A minibinder against the strands of a YadA-like protein

The starting design is a 91-residue minibinder that lies across the β-strands of its target, a YadA-like family protein from Gammaproteobacteria.

Target: MGAIDDRVTNLGDQMQQAFYDTNQRIDDVKKHANAGIAAAMALEAAPYLAGKYTYAVGAAYHGGENAVGVTLRKTADNGRWSLSGGVAAASQGDPSFRVGLSGSFN

Starting design: SGKEYLDKLDDNIEEYLKDMKKAKTPKERKKAFKKFVKKAKKIAEESGGEVEVDEDEGPMMFKINFPSASDKVLKIIKKMMKKMIKVAENQ

A model of the two together, with the target as the first chain:
Amino acid sequence: MGAIDDRVTNLGDQMQQAFYDTNQRIDDVKKHANAGIAAAMALEAAPYLAGKYTYAVGAAYHGGENAVGVTLRKTADNGRWSLSGGVAAASQGDPSFRVGLSGSFN
Amino acid sequence: SGKEYLDKLDDNIEEYLKDMKKAKTPKERKKAFKKFVKKAKKIAEESGGEVEVDEDEGPMMFKINFPSASDKVLKIIKKMMKKMIKVAENQ
Repeated sequence: MGAIDDRVTNLGDQMQQAFYDTNQRIDDVKKHANAGIAAAMALEAAPYLAGKYTYAVGAAYHGGENAVGVTLRKTADNGRWSLSGGVAAASQGDPSFRVGLSGSFN
Repeated sequence: SGKEYLDKLDDNIEEYLKDMKKAKTPKERKKAFKKFVKKAKKIAEESGGEVEVDEDEGPMMFKINFPSASDKVLKIIKKMMKKMIKVAENQ
């Protein structure tokens, strides 16, 4: 009786610790996800202007997390293609990067 | 001039990055974002820059766009990017 009672109590404690650990991991995943969304929101494209380097600065707040981003774009003189790149820092996680090629065809 | 405006924006970004690192709660992060936006609006007003802000419920976003082609501007932008990478890597 005493040994069985101790085993039930210990299992209860182990289950409670597992729930706590799982909830902490879920919260961390949610924070990183929301911070990643904020980073993506902060990575706004710079203006498409023929023959120019252009840039944009963005900032975002999403789901309790925030971010700031900077993008740079170079558009060909004839305006037919443009290369852009950017980096964002968020309240959680590693830097986010984006590159893009855009343009038009006849 | 474009250099003075960018220097002020760079300082605002640096302050925002520091505030992000210090903030431990959603409320603190929201306050840091609003502080950044307020200063960015003032900088844009002083320079004639275009500002897009979405402060409605839910996600908030701020964006400033510039047509610029000077080598000095590009150098400042690269410096901003390096600062942002360094801060994010230290989190």

The binder's second strand pairs, backbone to backbone, with the target strand running from Y55 to Y61. Its three helices cover the neighbouring surface, mostly with nonpolar side chains, while binder R29 and K63 form salt bridges with target E65 and E44. All structures and effects on binding described here are computed, not measured. Each design is made from, and compared with, the best one so far, called the template. Edits always name binder residues.

Against the template, the L6K variant loses heavily on predicted affinity. L6, in the first helix, rests against target Y55, and with lysine the complex cannot be modelled reliably. A charged side chain is probably a poor substitute for leucine beside this aromatic ring.

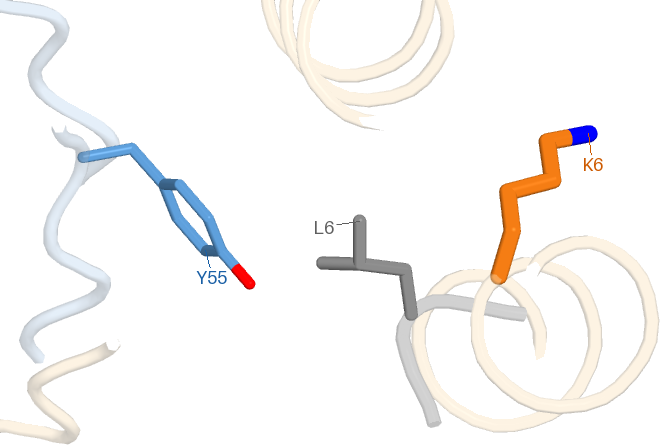
L6K laid onto the template's pose beside target Y55, with the old side chain gray, the new one orange and the target's residues blue. Throughout, dashed lines are the polar contacts of just the one model drawn; a bond that most other predictions lack is treated as absent in the text.

M61W is predicted to bind far more weakly than the template. Binder M61, in the pairing strand, only grazes target M41, E44, A59 and A60. The variant has no dependable pose, so the cause is uncertain, but a bulky, rigid indole may not fit where flexible methionine does.

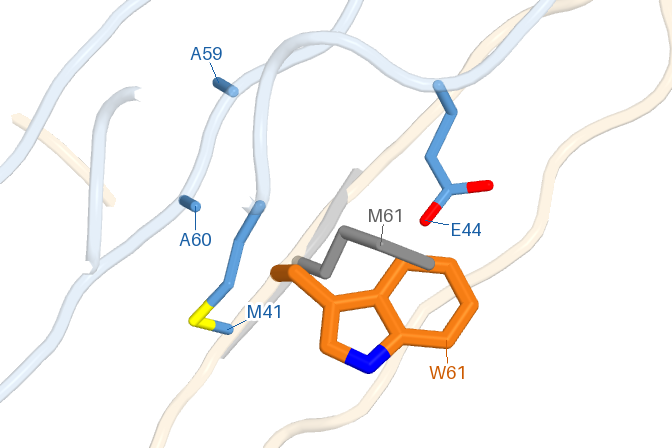
M61W with target M41, E44, A59 and A60.

The M60Y variant, modelled with the target, appears to be a much weaker binder. Binder M60 hydrogen-bonds to target Y61 through its backbone. Tyrosine could in principle do the same, so that contact does not explain why the variant finds no settled position.

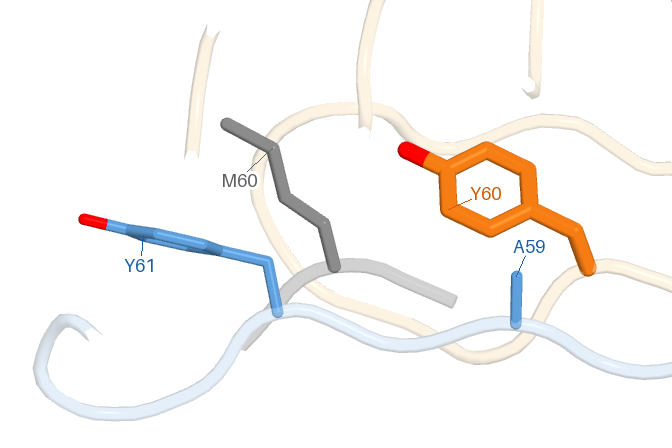
M60Y laid onto the template's pose, with target A59 and Y61.

Were the binder to take on L17Q, the expected result would be a large loss of binding. L17, in the first helix, meets target V68, and the variant's placement is uncertain. Glutamine is similar in size, but its amide needs hydrogen-bond partners that a valine side chain cannot supply.

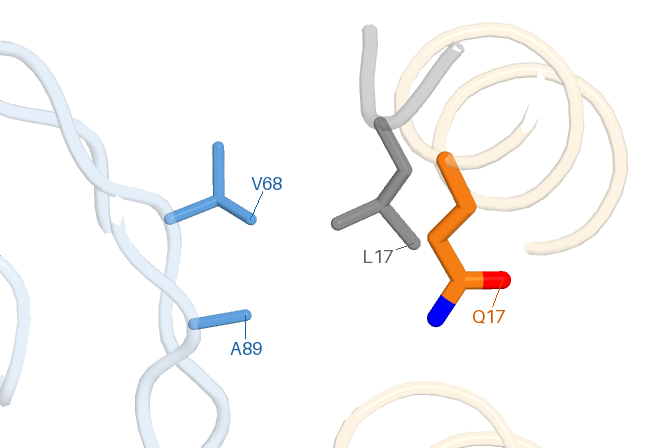
L17Q with target V68 and A89.

Introduced together, L17P+F66E are a severe setback for predicted binding, leaving no trustworthy pose. Proline tends to break helices, and here it replaces the leucine against target V68. Glutamate puts a charge where F66, in the pairing strand, lies against target Y55. Either could be responsible.

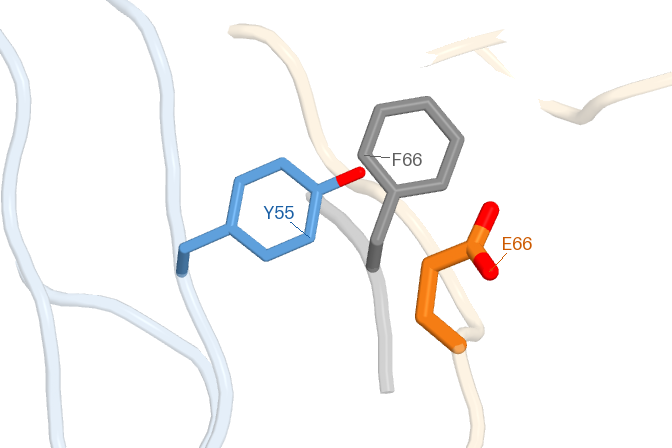
F66E laid onto the template's pose, with target Y55.

The sequence containing I13M is predicted to bind far more loosely. I13, in the first helix, touches target V57 and V68, and with methionine no convincing complex emerges. Both residues are nonpolar, so the longer chain may simply be the wrong shape for this spot.

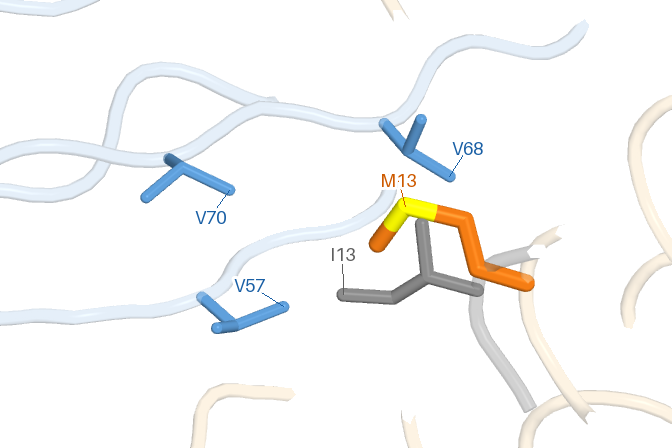
I13M with target V57, V68 and V70.

Against the template, I64M+M84V wins on predicted affinity. Binder position 64 keeps its backbone hydrogen bonding to target V57. In the third helix, M84 reaches target V68, G69, V70, V87 and A88, whereas the shorter valine sits against V87, A88 and A89. A compact side chain may seat the helix better, though the two edits are not tested separately. Both are carried forward.

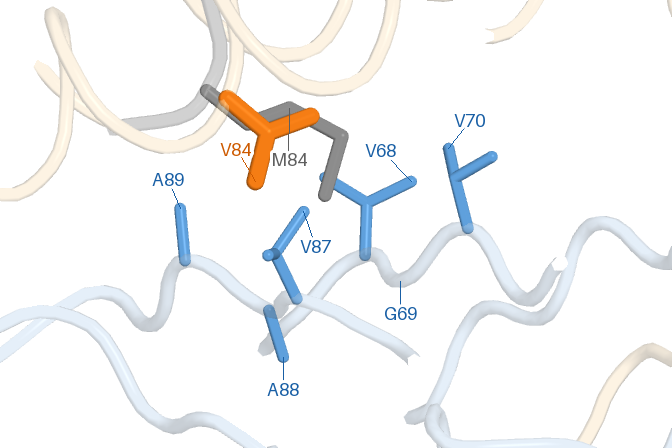
M84V with target V68, G69, V70, V87, A88 and A89.

F36M+Q91L comes out much weaker than the template in prediction, with no reliable pose. The pair removes a second-helix ring that covers target A59 and a terminal glutamine that hydrogen-bonds to the backbone of target A90. Which loss matters more is unknown.

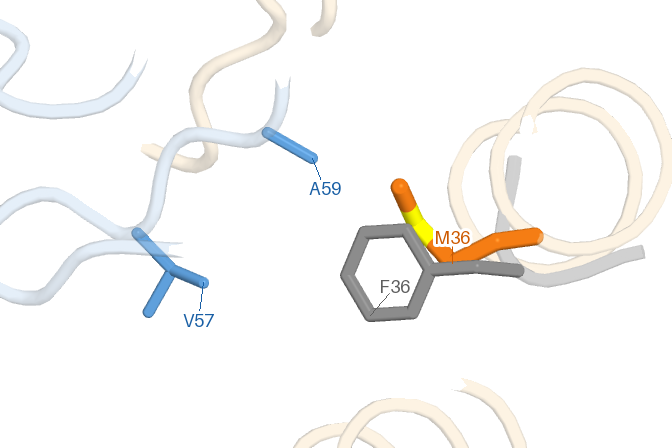
F36M with target V57 and A59.

Modelled in complex, F33V+V73M looks like a weaker binder. F33, in the second helix, spans target A59, A60 and Y61, while valine touches only target N66. In the third helix, M73 fails to hold the contact that V73 makes with target Y55. Binder L9 and L17 also lose contacts, which suggests a wider shift, perhaps because valine cannot fill the ring's space.

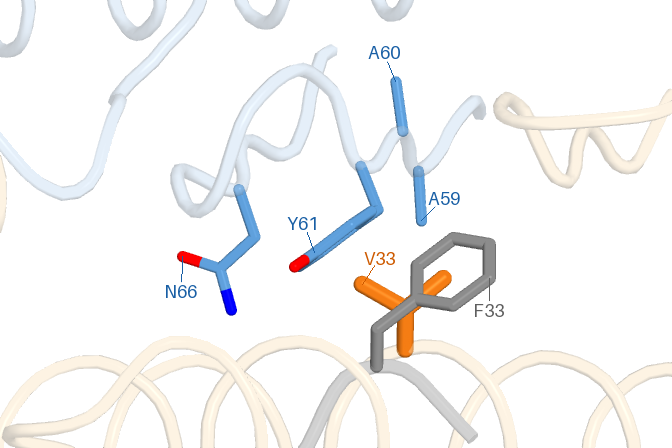
F33V with target A59, A60, Y61 and N66.

With G58D, the binder would be expected to gain in binding. G58, in the loop before the pairing strand, merely brushes target Y61. Aspartate lies against target Y61 and H62 and hydrogen-bonds to the backbone of target G63, while binder P59 also comes to meet H62. The carboxylate probably anchors the loop to this polar turn. The edit joins the template.

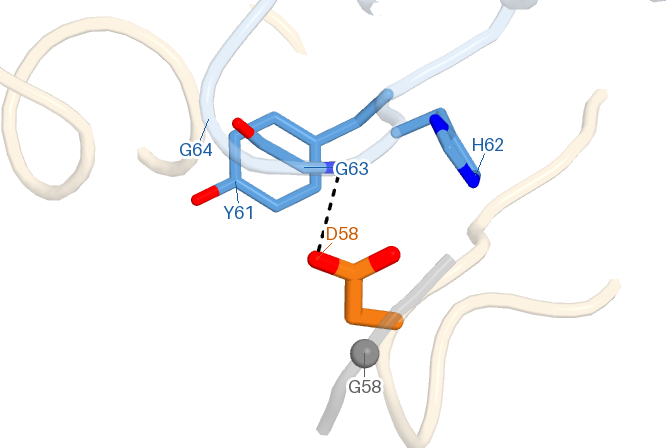
G58D with target Y61, H62, G63 and G64.

Introduced into this template, P59F+M60Y is a major predicted setback. In the binder's loop, phenylalanine keeps proline's contact with target M41 but not with H62. Tyrosine keeps the backbone pairing with target Y61 but loses methionine's packing against it, and binder I13 and L17 lose contacts too. The earlier result for M60Y alone makes tyrosine the likelier cause.

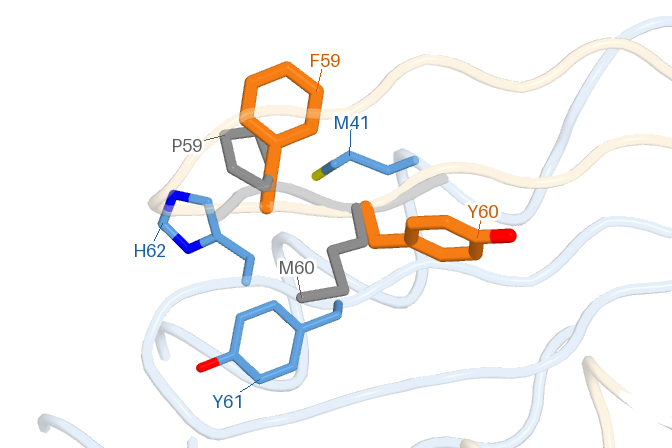
P59F+M60Y with target M41, Y61 and H62.

The sequence containing D54K+V73M is computed to bind more tightly. Binder position 54, in the first strand, has no steady target contact before or after. M73 this time stays against target Y55, where its flexible chain may suit the ring, and binder D58 gains a hydrogen bond to target H62. Neither edit can be credited alone, and both are kept. The result makes F33V the stronger suspect in the earlier pairing with V73M.

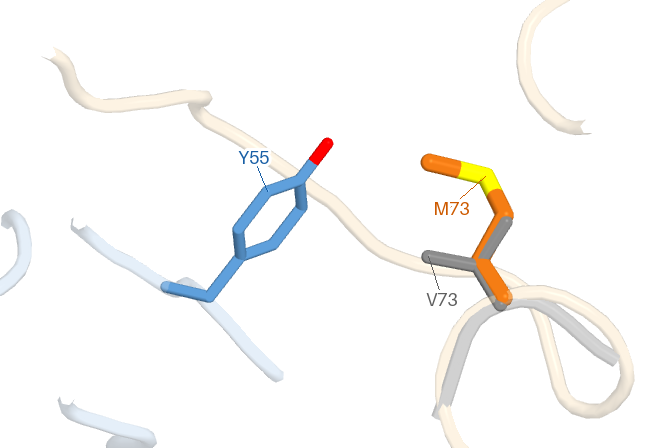
V73M with target Y55.

Against the template, I13V+P59S roughly ties on predicted affinity. Valine makes only light contact with target V57 and V68. Serine trades proline's packing against target M41 and H62 for a hydrogen bond to H62, while binder D58 loses its own bond to that histidine. Gains and losses may cancel, and the template stays.

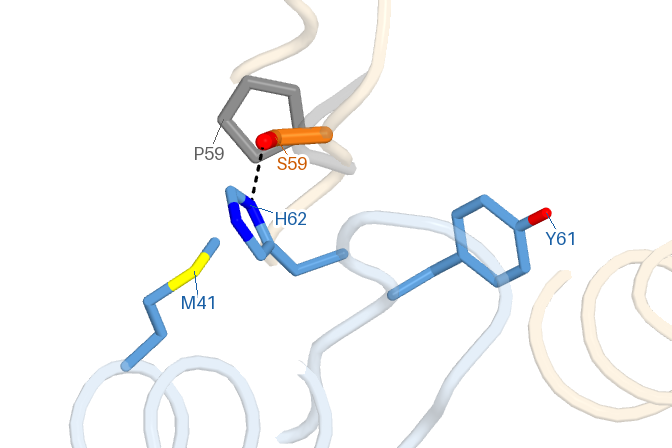
P59S with target M41, Y61 and H62.

P59N+M60Y is far weaker than the template by prediction. Asparagine hydrogen-bonds to target H62, as serine does, but tyrosine again loses the packing against target Y61, and binder L9 and I13 come away from target V57. Every design with M60Y has fared badly, which suggests that its ring disturbs the fit.

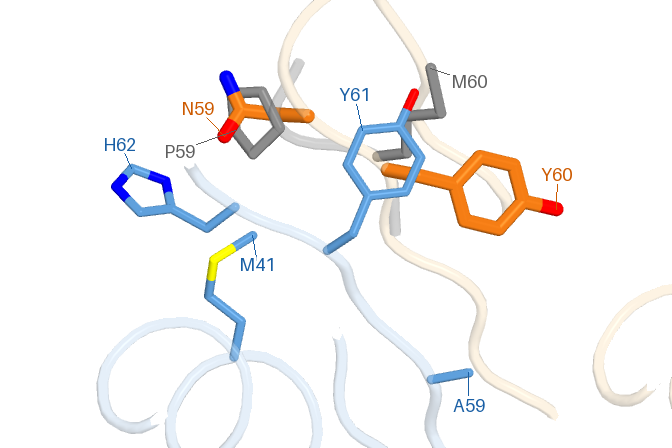
P59N+M60Y with target M41, A59, Y61 and H62.

The modelled D58I+L74F variant appears to bind much more weakly. Isoleucine cannot make aspartate's hydrogen bonds to target H62 and G63, and it has no lasting target contact. F74, in the third helix, meets target Y53 and L72 just as leucine does. The contacts therefore point to position 58, although the larger ring may contribute.

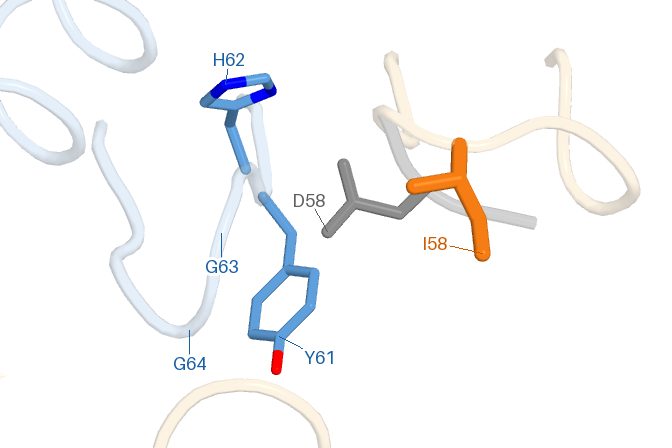
D58I with target Y61, H62, G63 and G64.

Were the binder to take on M60I, the predicted result would be a loss of binding. Isoleucine retains both the backbone pairing and the packing with target Y61, but binder R29 loses contact with that tyrosine and binder N65 with target A56. The cause is not obvious, though a branched side chain may fit less easily than methionine.

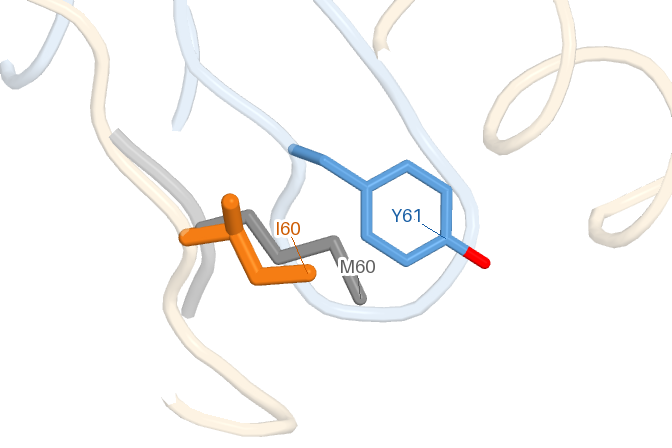
M60I with target Y61.

Introduced together, F33L+M80R are a large setback for computed binding. Leucine still reaches target A59, A60 and Y61. In the third helix, M80 rests on target V70, whereas arginine finds no stable partner. A charge over this nonpolar patch is a plausible cause, but loss of the ring at position 33 cannot be excluded.

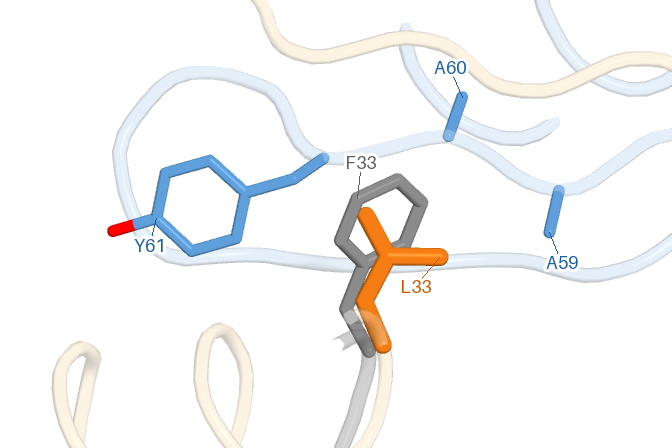
F33L with target A59, A60 and Y61.

The sequence containing D58N is predicted to bind more loosely. Asparagine has nearly the shape of aspartate, yet it loses the hydrogen bonds to target H62 and G63 and only skims G63. This single edit suggests that the charged carboxylate matters, beyond size or polarity alone.

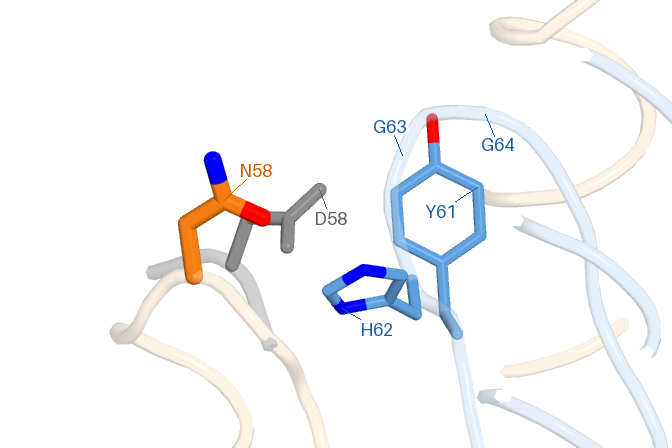
D58N with target Y61, H62, G63 and G64.

The best design overall carries D54K+G58D+I64M+V73M+M84V. It is predicted to bind far better than the starting design, and its interface is modelled with confidence.

Final design: SGKEYLDKLDDNIEEYLKDMKKAKTPKERKKAFKKFVKKAKKIAEESGGEVEVKEDEDPMMFKMNFPSASDKMLKIIKKMMKKVIKVAENQ

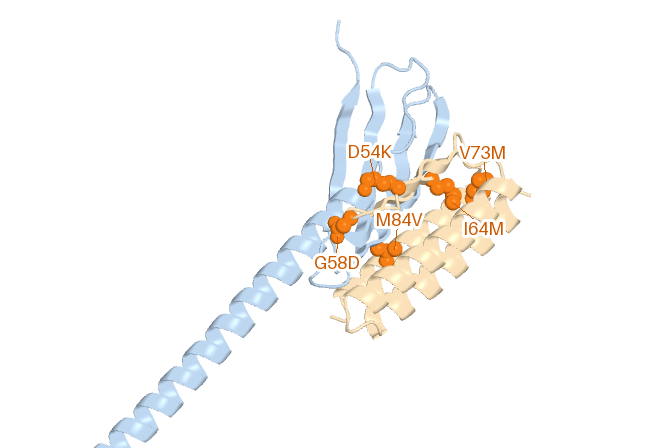
The whole final complex, with the target pale blue, the binder pale orange and the side chains that differ from the start as orange spheres.

For this target, the predictions favor a binder strand paired along target Y55 to Y61, backed by closely fitted nonpolar side chains. Binder L6, F66 and M73 cover target Y55, L9, I13 and L17 cover V57 and V68, and M80 and V84 meet V70 and the stretch from V87 to A89. Phenylalanines at binder positions 33 and 36 are best retained over target A59, though the evidence for them, as for F66, M73, M80 and V84, comes from paired edits. Methionine is preferred at binder positions 60 and 61, and aspartate at 58, facing target H62 and G63, gives the clearest single gain. The predictions argue against charged or polar residues on the nonpolar patches, bulky rings at binder positions 60 and 61, methionine at 13, and an uncharged residue at 58.